The binder covers a mostly helical stretch of the target's surface, along with the adjoining loops and a little of a neighbouring strand. The target is an HTH araC/xylS-type domain-containing protein from Pseudomonadota, possibly just one domain of it, and the binder is a 73-residue helical miniprotein.

Target sequence: MIRFINCFRRRADVSPEEFRRHWSDPQFAALVERIVKATGAKRSTRNLSLQLPDINERLMQERGQEEPFDAVLEYWWDNARDLMAALGSPEGEKLLAEMRRLQESFVDFPRSRAFFTEAN

Starting binder sequence: GKMNRRDVARLVRRHIAEKGVDLSEEDIKNIVGVVILFMFMNSGDGLVESSSEEIDQIKRMVDQAVDLLEKLD

Modelled complex:
Amino acid sequence: MIRFINCFRRRADVSPEEFRRHWSDPQFAALVERIVKATGAKRSTRNLSLQLPDINERLMQERGQEEPFDAVLEYWWDNARDLMAALGSPEGEKLLAEMRRLQESFVDFPRSRAFFTEAN
Amino acid sequence: GKMNRRDVARLVRRHIAEKGVDLSEEDIKNIVGVVILFMFMNSGDGLVESSSEEIDQIKRMVDQAVDLLEKLD
Repeated sequence: MIRFINCFRRRADVSPEEFRRHWSDPQFAALVERIVKATGAKRSTRNLSLQLPDINERLMQERGQEEPFDAVLEYWWDNARDLMAALGSPEGEKLLAEMRRLQESFVDFPRSRAFFTEAN
Repeated sequence: GKMNRRDVARLVRRHIAEKGVDLSEEDIKNIVGVVILFMFMNSGDGLVESSSEEIDQIKRMVDQAVDLLEKLD
């Protein structure tokens, strides 16, 4: 099982409430569904970070961690060959470009992270 | 110089051939698509540099993709 994990931070000029509004917009959910269909992803999850300011501050102070991400998007594939086919498809490329354009209004890309994982 | 998507695809296929790996045309096509995705994701004009550093990065991305596919065997 291979995942693509994208962790987002909100833009400085976007409030947490405004970020959550964008994240919950049906247009965003519909685009995720189109990406899943085009890439053959077996699952996707869209997760908002819980607003726990005092707990989060404690984690930052005691562990030296940066502020938490505002949300996480995941796509799942069974294996590396399925992932390579998904990433290599022209339709996937087009939809990812569309996703980037949608996210530009509320995501701080330089402070966001993306990476691939394999299941242990 | 600069490279467009076709230039990068040619480079990728040449490098795969030079590696001597036995890949299906479907696997080769997918590797080409993956490298194109990552090389052009922020390219506003559809062009990327053809410096030795960029060419080496493309070759390393190909090598990583091949290694990933081989881990399934």

All structures and binding effects here are computed rather than measured, and they may be mistaken.

At the start, the binder's second helix lies against the target's Met84, Ala85, Leu87, Glu93, Leu96 and Phe116, and its third helix against Ala80, Arg81 and Met84. The binder's Arg5 and Asp27 form salt bridges with the target's Glu93 and Arg81, respectively. Each step makes one or two swaps in the best design so far and is compared with it.

## Step 1: R5H and L69Q

Adding R5H and L69Q to the binder should make binding weaker. Histidine, mostly uncharged, replaces the arginine that pairs with the target's Glu93, and polar glutamine replaces a third-helix leucine resting on the target's Ala80, Arg81 and Met84. The variant cannot be placed reliably on the target, so its contacts are unknown and neither swap can be singled out. Both are dropped.

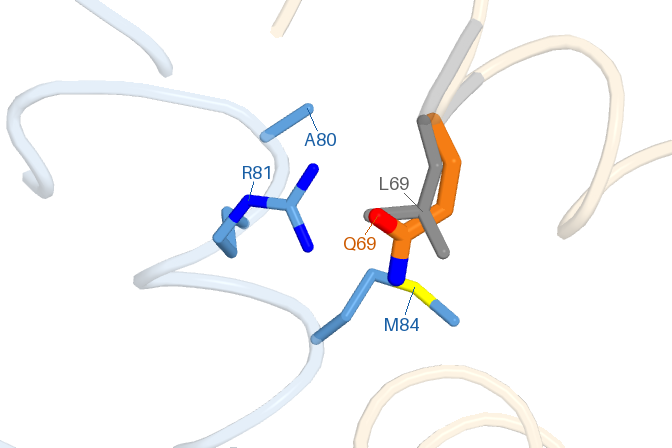
L69Q near the target's Ala80, Arg81 and Met84, with the old side chain gray, the new one orange and target residues blue. Each close-up shows one of several predicted models, with close polar atoms joined by dashes; the discussion ignores those that don't recur across predictions.

## Step 2: L37N and N42Q

If the binder is edited by L37N and N42Q, it is predicted to bind much more strongly. Leu37, in the second helix, makes packing contacts with the target's Leu87, Glu93 and Leu96. Asparagine still meets Glu93 and adds hydrogen bonds to the backbone of Leu87 and Ser89, where a target helix gives way to a loop. In a binder loop, Asn42 only grazes the target's Arg100, and Gln42 has no lasting contact.

The new hydrogen bonds are a plausible source of the gain, although the swaps are not tested separately. The gain comes despite the loss of the salt bridge from the binder's Arg5. Both swaps are carried forward.

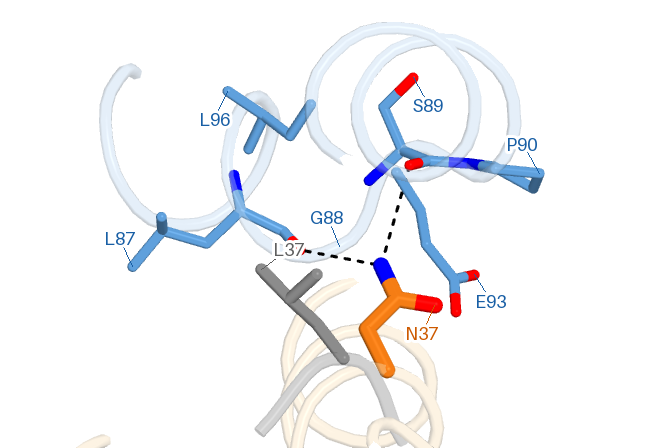
L37N with the target's Leu87, Gly88, Ser89, Pro90, Glu93 and Leu96.

## Step 3: G33P

The G33P mutant is predicted to have reduced affinity. Gly33, in the second helix, just brushes the target's Leu87 and Gly88. Proline packs against Gly88, but the binder's Asn30 loses Met84 and Ala85, and its Asn37 loses the hydrogen bond to Ser89. Proline lacks the backbone NH that a helix needs, so it may distort this stretch as well as crowd it. Gly33 stays.

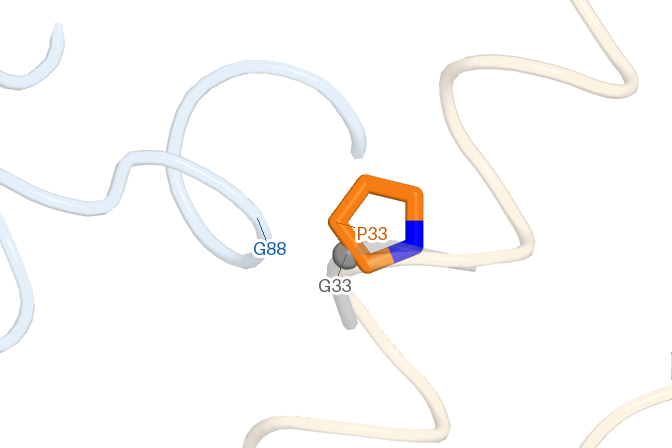
G33P beside the target's Gly88.

## Step 4: D27K

Adding D27K should make binding much weaker. Asp27, in the second helix, pairs with the target's Arg81, and lysine turns an opposite charge into a like one. Repulsion is a reasonable inference, but no dependable bound structure emerges to show it. The swap is discarded.

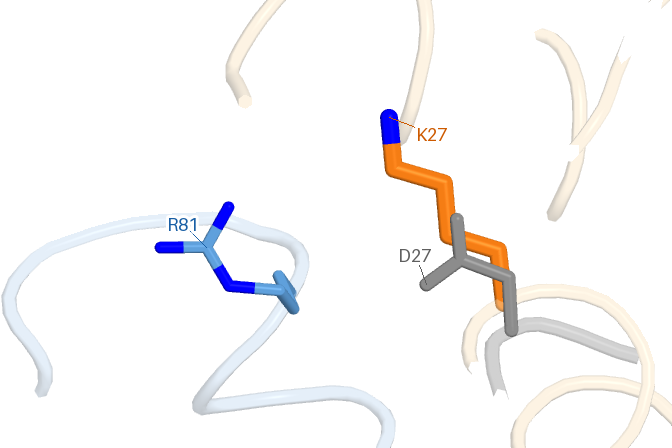
D27K beside the target's Arg81.

## Step 5: G33Y and L68V

With G33Y and L68V, the binder is expected to bind less strongly. Tyr33 leans on the target's Gly88, while in the third helix the shorter Val68 contacts Met84 in place of Ala80. As with proline at position 33, the binder's Asn37 loses its hydrogen bond to the target's Ser89. This suggests that glycine allows the two backbones a close approach, though L68V may share the cost. Neither swap is kept.

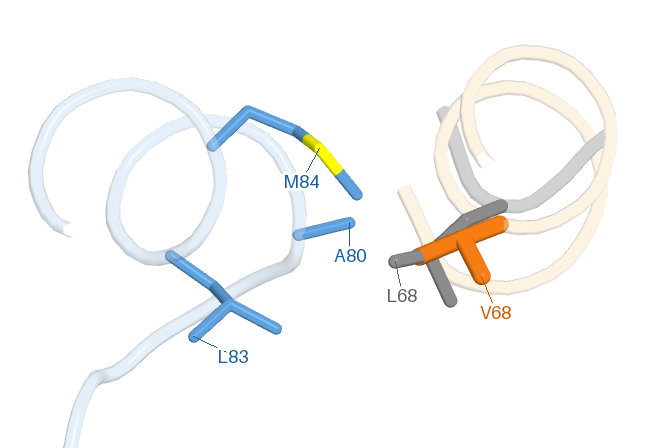
L68V with the target's Ala80, Leu83 and Met84.

## Step 6: L72E

The L72E mutant is predicted to have enhanced affinity. In the best design so far, Leu72 sits at the end of the third helix against the target's Glu118. Glutamate instead lies on Asn79 and Ala80 and accepts hydrogen bonds from the backbone of Ala80 and Arg81. These residues begin a target helix, where exposed NH groups generally welcome a carboxylate. The binder's Ala65 loses contact with Met84, but the swap is carried forward.

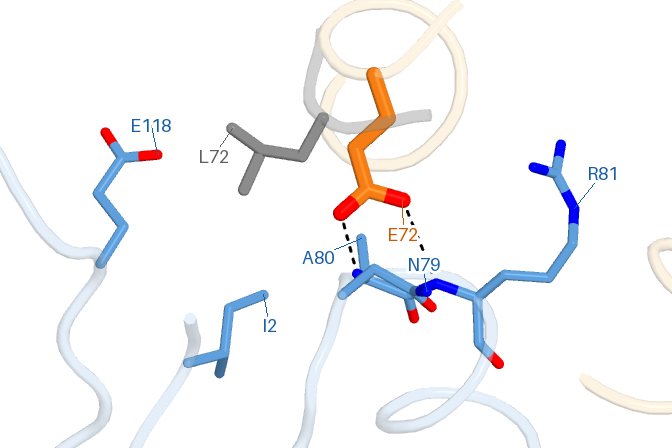
L72E with the target's Asn79, Ala80, Arg81 and Glu118.

## Step 7: D27Q

Adding D27Q should make binding weaker. The binder's Asp27 both packs against the target's Arg81 and forms a salt bridge with it, whereas neutral glutamine hardly reaches it. Polarity alone seems a poor substitute for the charge, and Asp27 stays.

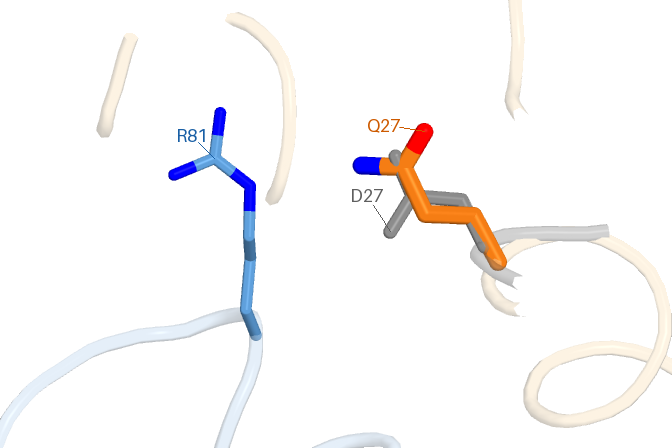
D27Q next to the target's Arg81.

## Step 8: D27H

If the binder is edited by D27H, it is expected to bind much less strongly. Histidine still rests on the target's Arg81 but makes no salt bridge. A second bridge to Arg81, from the binder's C-terminal Asp73, also disappears. Losing both may explain why the predicted cost exceeds that of glutamine. The swap is dropped.

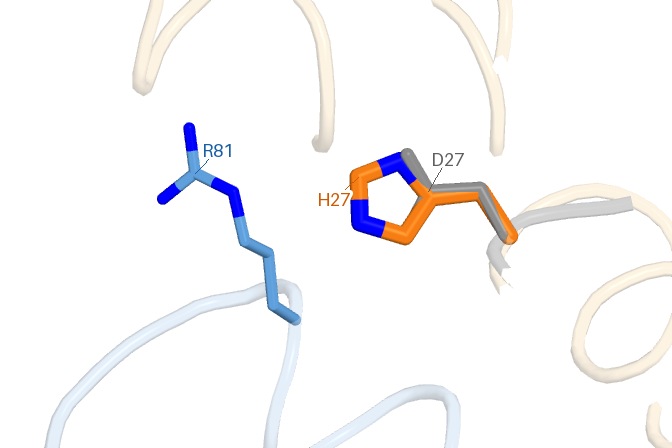
D27H and the target's Arg81.

## Step 9: D27G and F38S

The D27G and F38S double mutant is predicted to have greatly reduced affinity. Gly27 has no side chain to offer the target's Arg81, and the bridge from the binder's Asp73 is again lost. Further along the second helix, serine gives up the contact of Phe38 with the target's Leu87. Charge pairing and nonpolar packing go together, so their shares cannot be separated. Neither swap is kept.

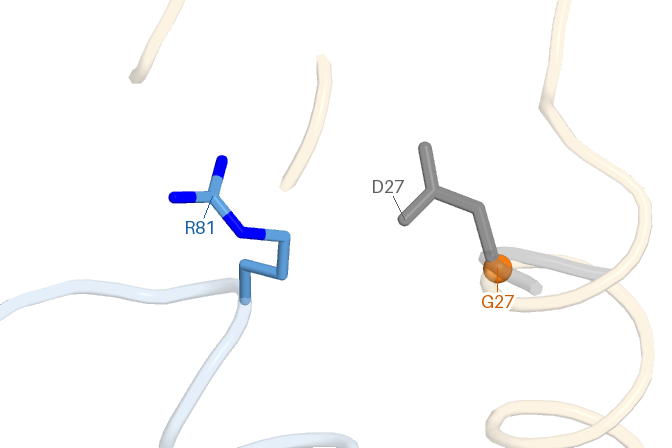
D27G near the target's Arg81.

## Step 10: E72R

Adding E72R should make binding weaker. Arginine stays against the target's Ala80 and gains a salt bridge with Glu118, but it gives up the contact with Asn79 and both backbone hydrogen bonds. A positive group is probably ill suited to the start of this target helix, and the new bridge does not compensate. The binder keeps Glu72.

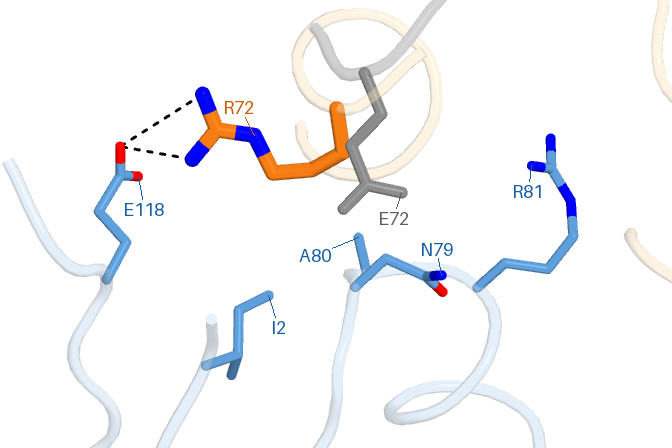
E72R with the target's Asn79, Ala80, Arg81 and Glu118.

## Step 11: D27E and E72K

With D27E and E72K, the binder is predicted to bind less strongly. Glu27 preserves the salt bridge to the target's Arg81, though not the packing. Lys72 loses the backbone hydrogen bonds and brings a positive charge close to that same arginine, while the binder's Ala65 regains Met84. An unfavourable lysine would agree with the E72R result, but the longer acid at 27 may also contribute. Both swaps are discarded.

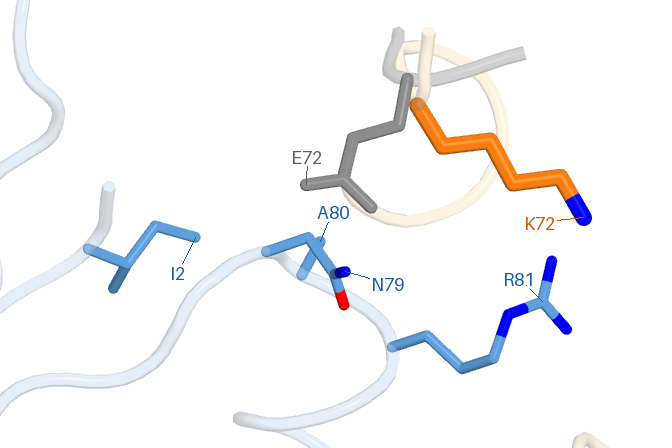
E72K with the target's Asn79, Ala80 and Arg81.

## Step 12: F40E

The F40E mutant is predicted to be about neutral for affinity. Phe40, in the second helix, only skims the target's Glu93, and glutamate makes no persistent contact. The position seems too peripheral for even this large chemical change to matter. Phe40 is retained.

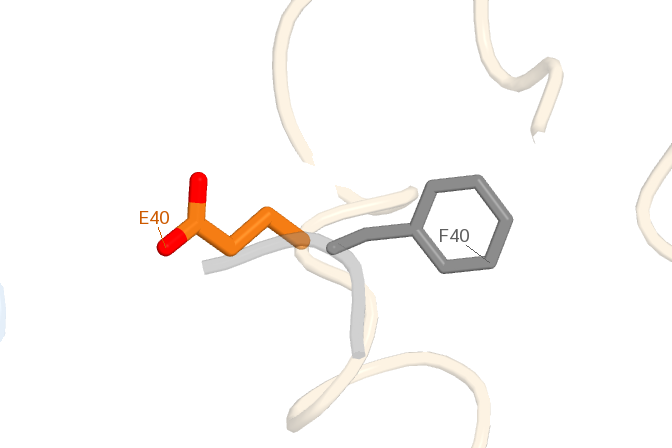
F40E, with no target residue close enough to be drawn.

## Step 13: E72D

Adding E72D should leave binding about the same. The shorter acid still lies on the target's Asn79 and Ala80 and keeps the hydrogen bond to the Ala80 backbone, losing only the one to Arg81. That bond appears dispensable. The best design so far keeps Glu72.

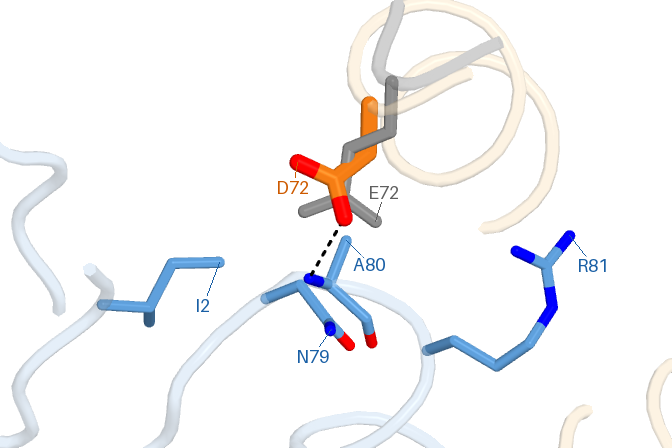
E72D with the target's Asn79, Ala80 and Arg81.

## Step 14: D27P

If the binder is edited by D27P, it is expected to bind less strongly. Proline loses both the salt bridge and the packing with the target's Arg81, which again points to the value of the acid. The contacts at this position do not explain why it costs less than histidine, which still touches Arg81. Asp27 stays.

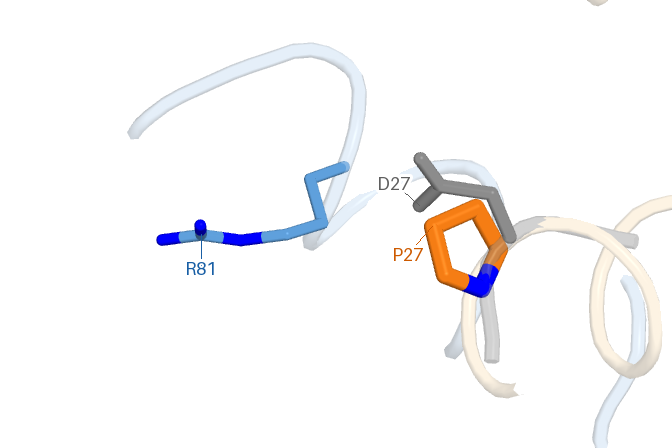
D27P close to the target's Arg81.

## Step 15: E72S

The E72S mutant is predicted to have roughly unchanged affinity. Serine makes only glancing contact with the target's Ala80 and neither backbone hydrogen bond, while the binder's Ala65 returns to Met84. Neither the negative charge nor those bonds can therefore be essential in the model. The regained packing may offset their loss, or part of the benefit of L72E may lie in removing leucine from a polar site. Glu72 remains.

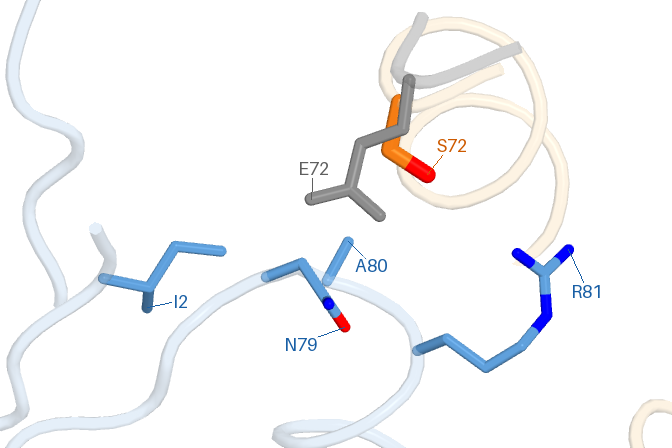
E72S with the target's Asn79, Ala80 and Arg81.

## Step 16: V34W

Adding V34W should make binding weaker. Val34, in the second helix, sits on the target's Met84 and Leu87, and tryptophan reaches Leu83 and Phe116 as well. Its neighbours in the binder rearrange: Phe38 leaves Leu87, Leu68 moves from Ala80 to Met84, Ala65 meets Met84, and Asn37 touches Gly88. The large ring appears to extend its own contact at the expense of the surrounding fit. It is not kept.

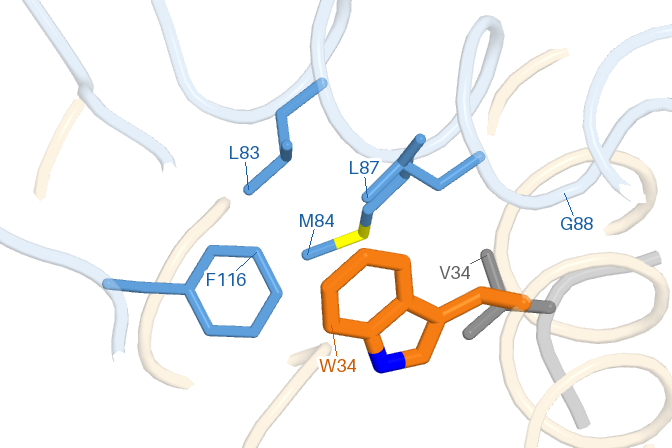
V34W with the target's Leu83, Met84, Leu87, Gly88 and Phe116.

## Step 17: L69E

With L69E, the binder is predicted to bind much less strongly. Leu69 spans the target's Ala80, Arg81 and Met84, whereas glutamate keeps only Met84 and forms no salt bridge with Arg81. The binder's Glu72 also loses its hydrogen bond to Ala80, although Ala65 regains Met84. This site probably needs nonpolar cover, which would fit the result for the pair containing L69Q. Leu69 stays.

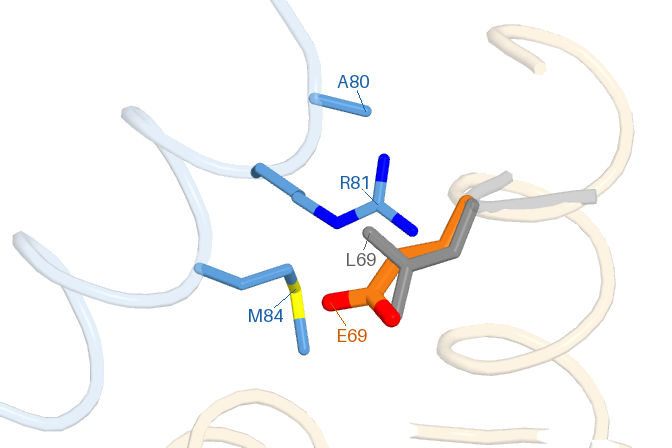
L69E with the target's Ala80, Arg81 and Met84.

## Step 18: V34T

The V34T mutant is predicted to have enhanced affinity. Threonine has nearly the shape of valine, with a hydroxyl in place of one methyl group. It keeps the packing against the target's Met84 and Leu87 and adds hydrogen bonds to the backbone of Met84 and Gly88, and the binder's Ala65 comes back onto Met84. It likely helps by satisfying backbone groups without adding bulk. The swap is carried forward.

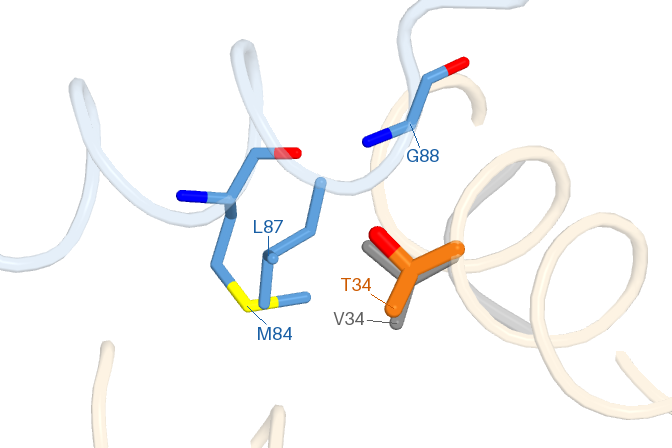
V34T with the target's Met84, Leu87 and Gly88.

## Step 19: A65V and D73P

Adding A65V and D73P should make binding weaker. In the third helix, Val65 contacts the target's Met84 as alanine does, but the binder's Thr34 no longer packs there. Pro73 gives up the salt bridge with the target's Arg81 and scarcely touches it, and the binder's Glu72 ends up near the like charge of the target's Glu118. Crowding at Met84, the lost bridge or both could be responsible. Neither swap is kept.

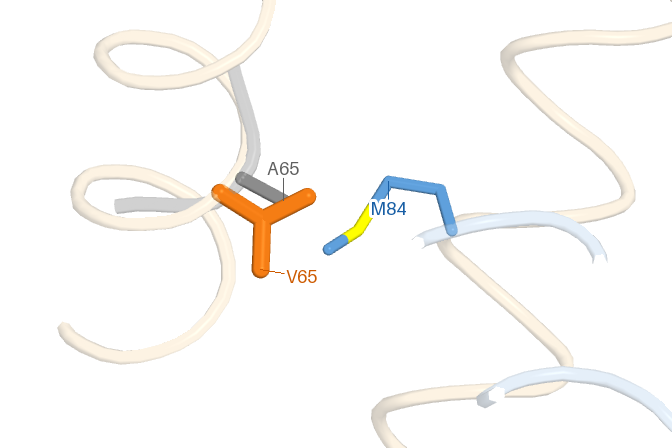
A65V against the target's Met84.

## The resulting design

The best design overall comes from step 18 and carries V34T, L37N, N42Q and L72E. It is predicted to bind much more strongly than the starting binder, and its interface is modelled with confidence.

Final binder sequence: GKMNRRDVARLVRRHIAEKGVDLSEEDIKNIVGTVINFMFMQSGDGLVESSSEEIDQIKRMVDQAVDLLEKED

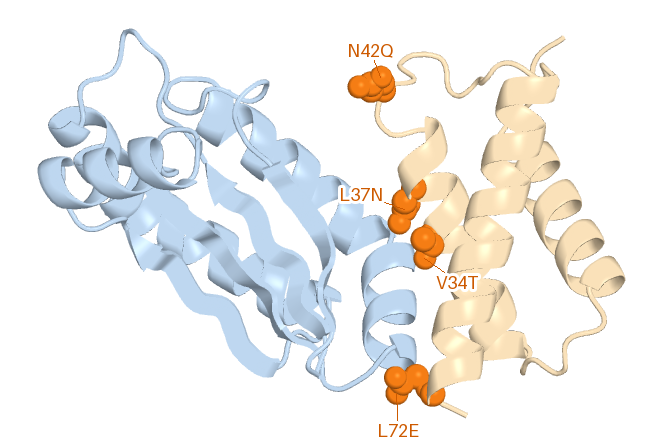
The whole final complex, with the target pale blue, the binder pale orange and the side chains that differ from the start as orange spheres.

## What the target wants from a binder

The predictions favour a binder that covers the target's Ala80, Met84 and Leu87 with nonpolar side chains. Leu69 has the clearest support, joined in the final model by the binder's Phe38, Ala65 and Leu68, while Asn30 lies on Met84 and Ala85. Where that target helix ends, compact polar residues are preferred: Thr34 and, on the evidence of a paired swap, Asn37 form hydrogen bonds to the backbone between Met84 and Ser89. Glycine at binder position 33 seems to leave them room.

The target's Arg81 calls for negative charge, chiefly from Asp27, with Asp73 as a second partner. At binder position 72, glutamate, aspartate and serine serve about equally, and Glu72 rests on the target's Asn79 and Ala80 in the final model without retaining its hydrogen bonds. Binder position 40 appears tolerant, and the Arg5 salt bridge is not required.

The predictions argue against a neutral or positive residue at binder position 27, an acid at 69, and leucine or a long basic side chain at 72. They also disfavour proline or added bulk at 33 and a large ring at 34, where extra contact appears to disturb the neighbouring interactions.